The target was a bacterial cytidine deaminase.

Target sequence: MGFEINRESLIFDEEHMELLAEAWRVREMAHIIGPTKVGCAVLTLNKRIFSGCNVEHRYRSHDVHAEVNAITNMVSAGERSIEVIAIAAERERFTPCGACMDWIMQFGTEGCKVLVQSRQGESGSMYTANELMPYYPK

Starting binder sequence: SMKKKFERNLKKAILFFQQGLIETNAGDNPDKKLIIRLFKKALKYSKKMYKLLMKNPNADPEVIEKVEKAIKLEKRKIKKAQ

All structures here were computed models of the target and binder together, and all binding outcomes were predictions, not measurements.

## Mutant 1: I14N, N56K, A70I

In the starting binder, the first parent sequence, I14 (helix 1) touched target F12, G121 and S123. Loop residue N56 met target G2 and hydrogen-bonded to the F3 backbone, while A70 (helix 3) touched target F12. Think of I14N, N56K and A70I together as a predicted downgrade to binding. N14 gained a hydrogen bond to the target's G121 backbone, but K56 lost the one to F3, and neither N14 nor I70 touched target F12. These losses may have outweighed the gain.

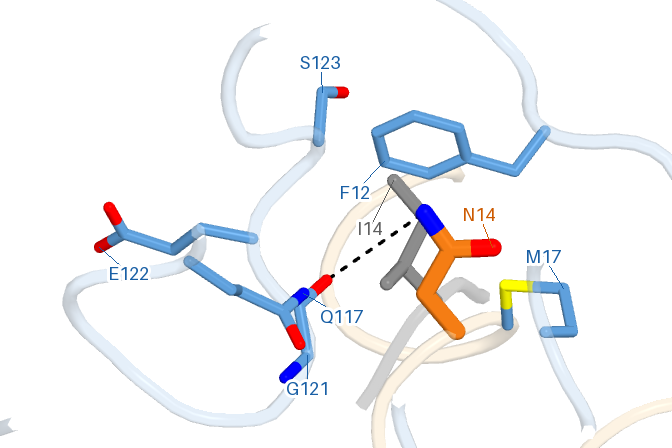
I14N near target F12, M17 and G121, with the old side chain gray, the new one orange and target residues blue. Each close-up shows one of several predicted models, with close polar atoms joined by dashes; the text follows the consensus of the predictions, so the two can differ.

## Mutant 2: A13P, L15F, M49E

On helix 1, A13 grazed target F12 and L15 lay against target Q120 and G121. M49 (helix 2) also touched target F12. Predicted binding under A13P, L15F and M49E was severely impaired, and no reliable complex emerged. Proline can disrupt a helix, and glutamate is a poor partner for an aromatic face, but neither effect was isolated.

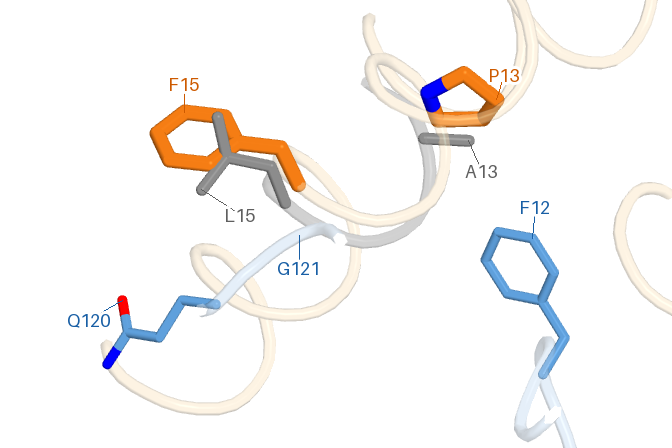
L15F and A13P with target F12, Q120 and G121.

## Mutant 3: L15K, E62L, K66R

Binder L15 touched target Q120 and G121. On helix 3, E62 formed a salt bridge with target R7, and K66 hydrogen-bonded to that residue's backbone. Modeled engagement of the target by the L15K/E62L/K66R variant waned sharply. Its placement was too uncertain to reveal contacts or single out a cause.

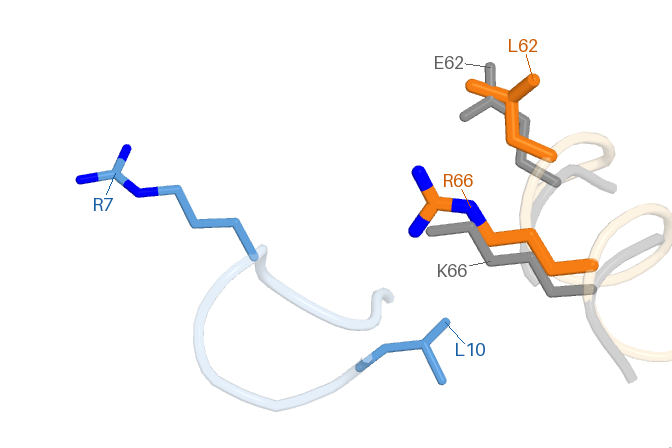
K66R and E62L with target R7 and L10.

## Mutant 4: F6L, L10Y, K55P

On helix 1, F6 rested against target F3 and I5, and L10 against target L10 and F12. K55 (helix 2) brushed target M1. Think of F6L, L10Y and K55P as a large predicted downgrade. The model could not place this binder reliably. Less hydrophobic surface at position 6, or a proline at the end of helix 2, might have contributed.

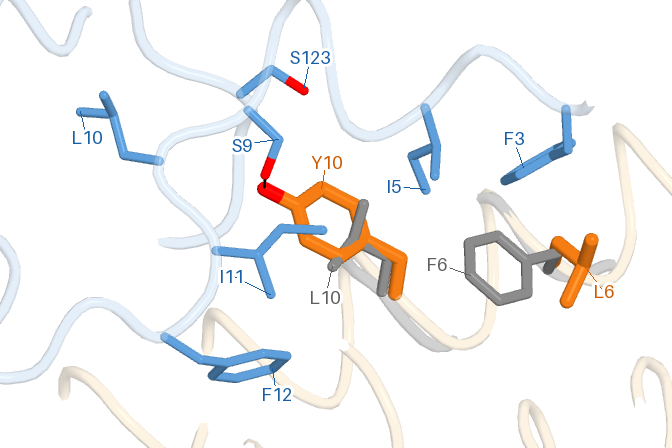
L10Y and F6L with target F3, I5, L10 and F12.

## Mutant 5: I22V

Binder I22, on helix 1, touched target A21. Predicted binding under I22V was greatly impaired, leaving no trustworthy arrangement of the two chains. Valine is one carbon smaller and may have fallen short of the target helix, though that modest contact hardly explained so large an effect.

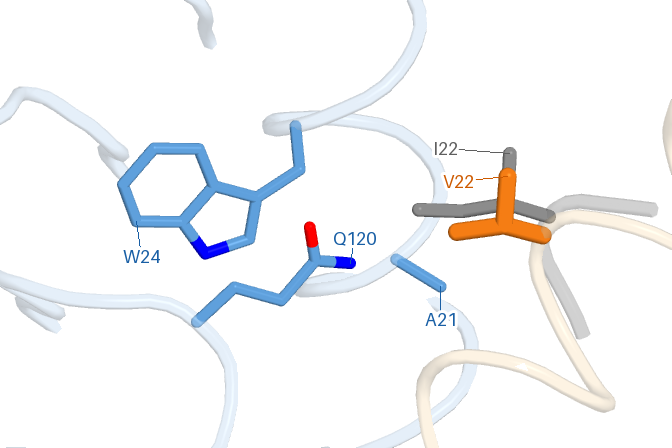
I22V with target A21, W24 and Q120.

## Mutant 6: K3Y

Near the start of helix 1, binder K3 lay against target F3. Computed engagement by the K3Y variant waned. Tyrosine still touched target F3, but binder N56 lost its hydrogen bond to that residue's backbone, and binder P57 lost target M1. The ring may have unsettled the target's N-terminal segment.

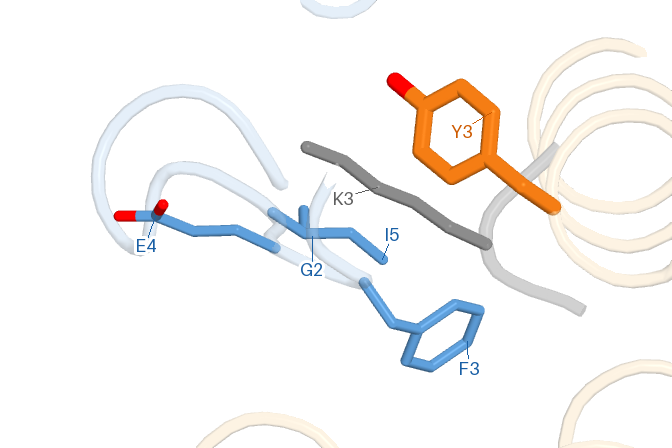
K3Y with target G2, F3, E4 and I5.

## Mutant 7: N25D, K55Y, E62K

Binder N25 (helix 1) hydrogen-bonded to target E18, K55 skimmed target M1, and E62 paired with target R7. Think of N25D, K55Y and E62K as a major downgrade to predicted binding. No dependable complex was found. Charge repulsion was a plausible cause, since aspartate would face target E18 and lysine would face target R7.

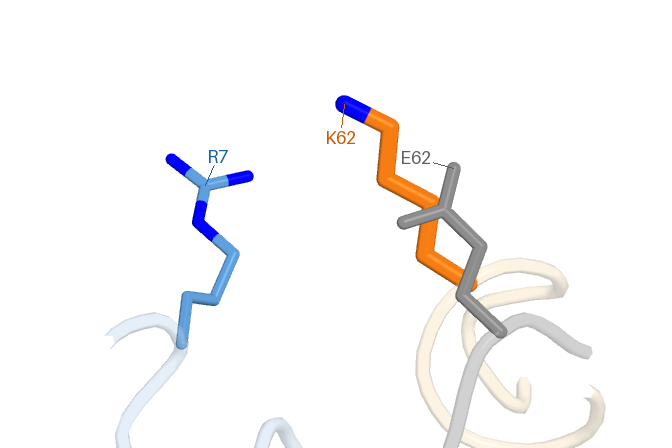
E62K with target R7.

## Mutant 8: N25R

The parent's N25 offered a neutral amide for hydrogen bonding to target E18. Predicted binding under N25R was improved. Arginine formed salt bridges with target E18 and E22, one helical turn apart, so its length and positive charge probably suited this acidic patch. This mutant became the parent sequence.

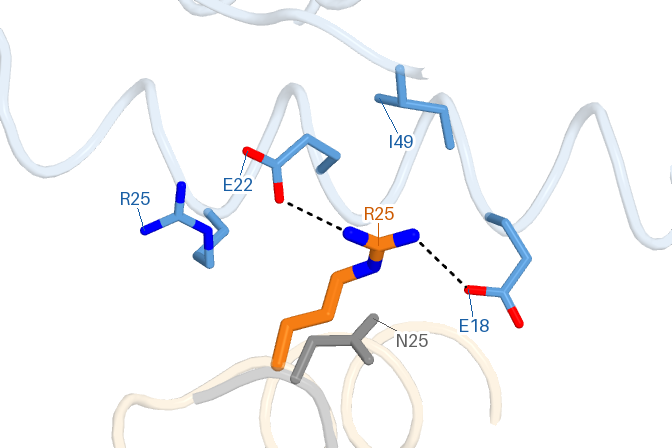
N25R with target E18, E22 and R25.

## Mutant 9: I14H

In the new parent, binder I14 touched target G121. Modeled engagement by the I14H variant waned steeply. Histidine reached target F12, M17 and S123 as well, so more contact did not mean better predicted binding. Its polar ring may have been a poor match for the nonpolar surfaces of F12 and M17.

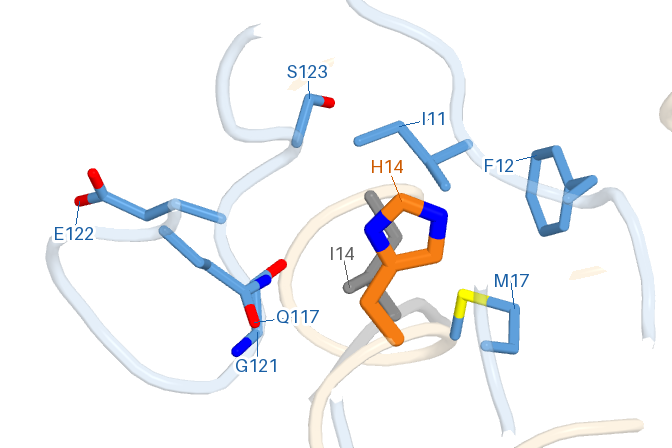
I14H with target F12, M17, G121 and S123.

## Mutant 10: L10Y, I14L, E62V

Binder L10 sat against target L10 and F12, I14 touched target G121, and E62 made a salt bridge with target R7. Think of L10Y, I14L and E62V together as a predicted upgrade. Y10 kept the hydrophobic contacts and added hydrogen bonds to the backbone of target S9 and I11. L14 reached target M17, V62 leaned on target R7 without a salt bridge, and binder K11 paired with target E122. A closer overall fit may have helped, though no single mutation could be credited. All three were carried into the parent sequence.

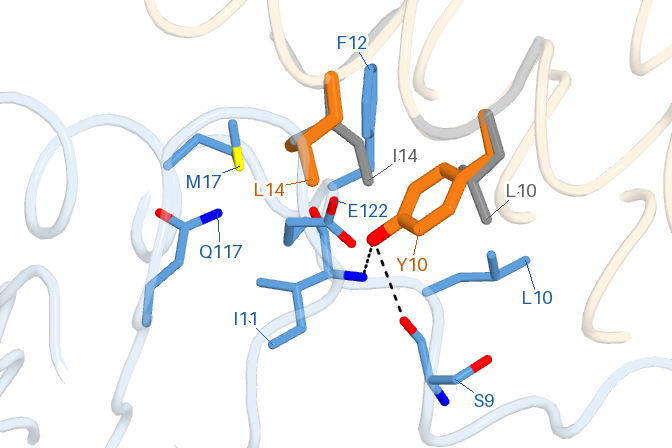
I14L and L10Y with target S9, L10, I11, F12 and M17.

## Mutant 11: A13L

Binder A13, on helix 1, now had no consistent contact with the target. Predicted binding under A13L was heavily impaired. Leucine reached target F12, but binder Q18 slipped from target Q120, and binder K11 fitted less closely against target E122. The added side chain may have disturbed how helix 1 sat.

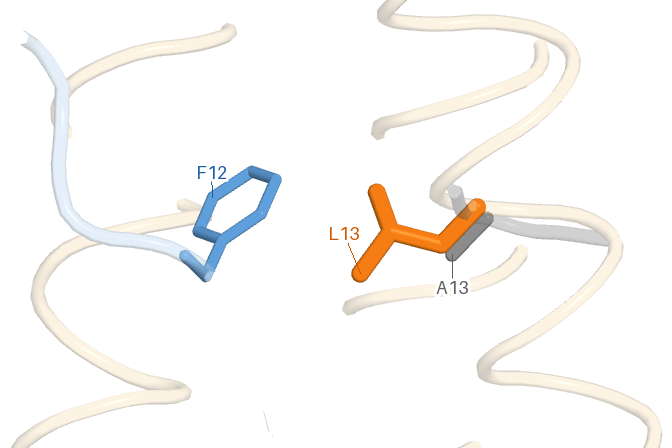
A13L with target F12.

## Mutant 12: K3F, A13G, N58I

Binder K3 touched target F3, A13 had no regular partner, and loop residue N58 touched target G2. Computed engagement by the K3F/A13G/N58I variant waned greatly. The new phenylalanine spread across target F3, E4 and I5, but binder positions 57 and 58 both lost target G2. A loosened loop contact, or glycine destabilizing helix 1, could have been responsible.

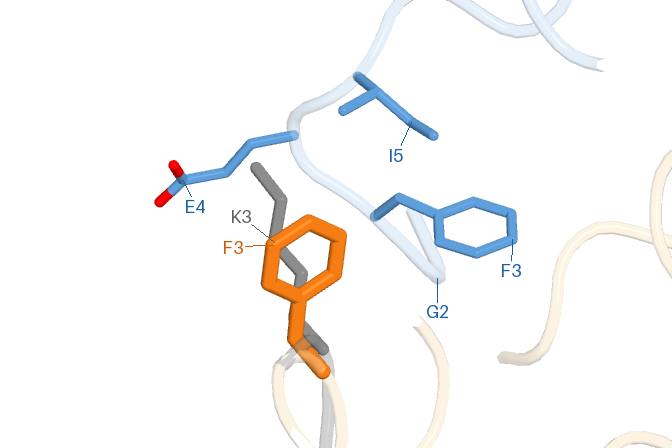
K3F with target G2, F3, E4 and I5.

## Mutant 13: P57I

Binder P57, in the loop after helix 2, rested against target M1 and G2. Think of P57I as a downgrade to predicted binding. Isoleucine kept touching target M1 and gained a backbone-to-backbone hydrogen bond with it, but lost G2. Proline's rigidity may have been worth more than the new bond.

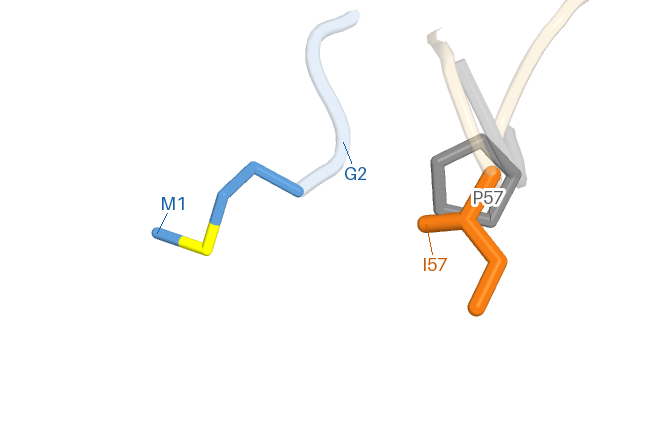
P57I with target M1 and G2.

## Mutant 14: A13F

The parent still had A13, with no lasting target contact. Predicted binding under A13F was impaired. The ring reached target F12 and M17, but binder Y10 lost its hydrogen bond to target S9, Q18 left target Q120, and I22 left target W24. Helix 1 may again have been displaced. Phenylalanine cost less than leucine had, so size alone was not the explanation.

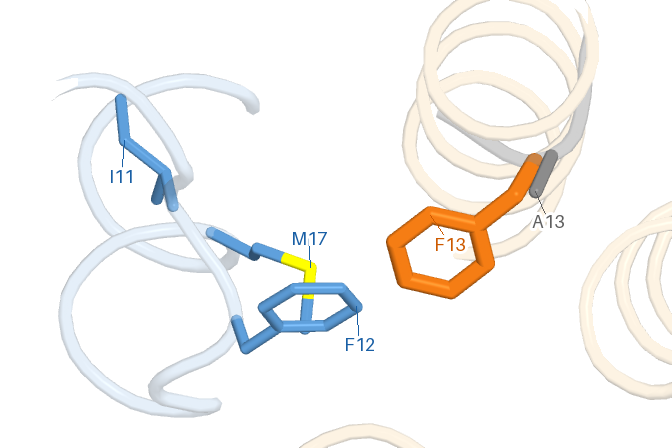
A13F with target I11, F12 and M17.

## Mutant 15: Q18R, L21F, N56Q

On helix 1, Q18 hydrogen-bonded to target Q117 and the G121 backbone, while L21 nestled against target M17, E18 and A21. Binder N56 bonded to the target's F3 backbone. Modeled engagement by the Q18R/L21F/N56Q variant waned drastically, with no credible placement of the binder. Each replacement was larger and might have spoiled a close fit.

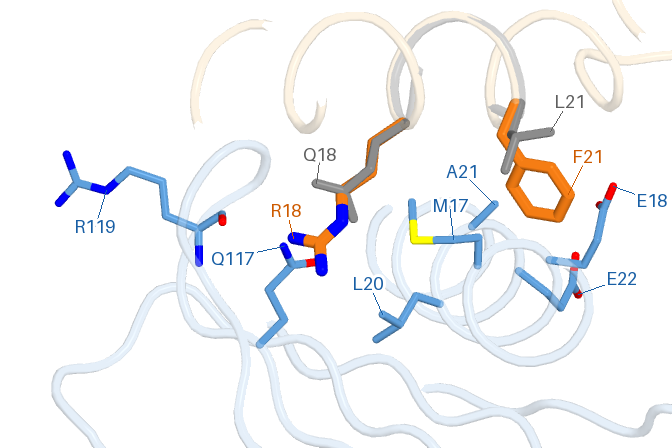
Q18R and L21F, laid onto the parent's pose, with target M17, E18, A21 and Q117.

## Mutant 16: Y10N

Binder Y10 hydrogen-bonded to the backbone of target S9 and I11 and touched target L10, F12 and S123. Think of Y10N as a roughly neutral mutation for predicted binding. Asparagine kept only the bond to target S9, while binder K66 regained side-chain contact with target L10. The aromatic ring thus appeared dispensable. The parent sequence retained Y10.

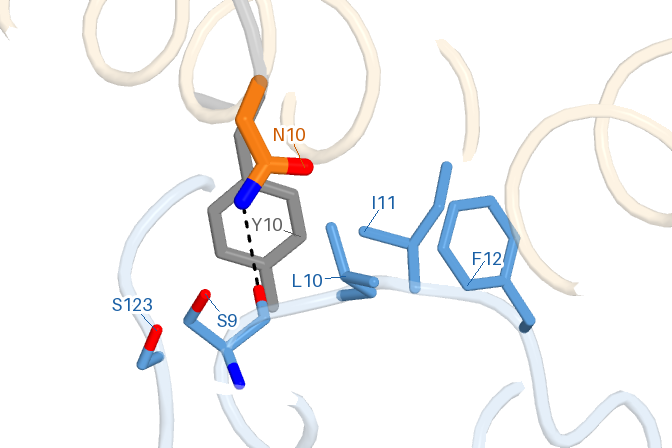
Y10N with target S9, L10, I11, F12 and S123.

## Mutant 17: R25N

Binder R25 formed salt bridges with target E18 and E22, despite lying near the target's own positively charged R25. Predicted binding under the reversion R25N was strongly impaired. Asparagine lost the salt bridges and only grazed target E18 and R25. Together with mutant 8, this suggested that a long, positive side chain mattered here.

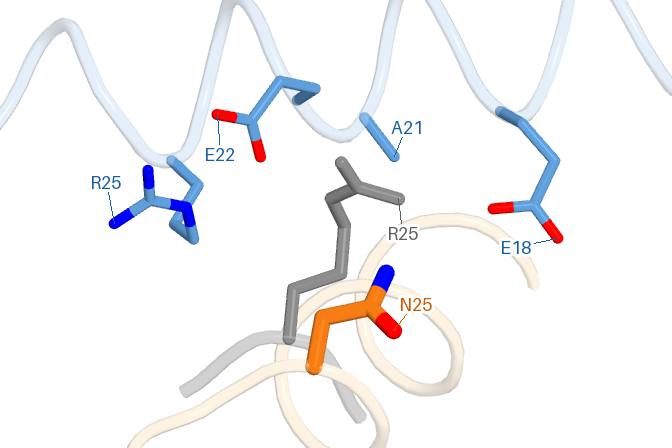
R25N with target E18, A21, E22 and R25.

## Mutant 18: F6W

Binder F6 sat among target F3, I5 and L10. Computed engagement by the F6W variant waned. Tryptophan touched the same residues, so the contacts did not explain the decline, though its larger ring may have fitted less comfortably.

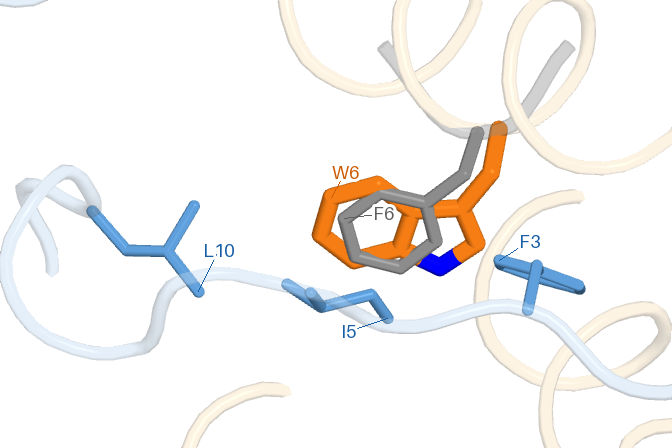
F6W with target F3, I5 and L10.

## What the predictions favored

The best design was mutant 10, carrying L10Y, I14L, N25R and E62V. It was predicted to bind far better than the start, with a confidently modeled interface.

Final binder sequence: SMKKKFERNYKKALLFFQQGLIETRAGDNPDKKLIIRLFKKALKYSKKMYKLLMKNPNADPVVIEKVEKAIKLEKRKIKKAQ

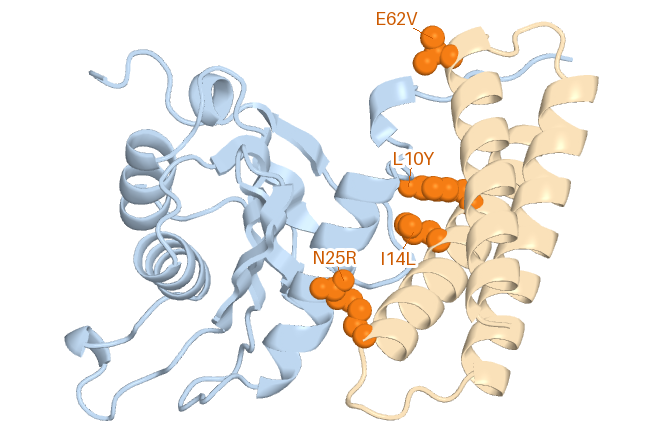
The final complex, with the target pale blue, the binder pale orange and side chains that differ from the start as orange spheres.

The clearest predicted preference was for arginine at binder position 25, facing target E18 and E22. Elsewhere on helix 1, the favored design placed F6 against target F3 and I5, aliphatic L14, L21 and I22 along target M17 and A21, and Q18 within hydrogen-bonding reach of target Q117 and G121. Position 10 accepted tyrosine or asparagine, both bonding to the target's S9 backbone.

Binder N56 and P57 held the target's N-terminus. Binder D60 paired with target R7, and R76 and K77 with target E14, although those pairs were never varied.

The predictions disfavored replacing the binder's small A13, putting histidine at 14, shortening I22, enlarging F6, placing tyrosine at 3 or swapping P57 for isoleucine. Above all, they favored matching the target's charges and preserving the existing fit over simply adding contacts.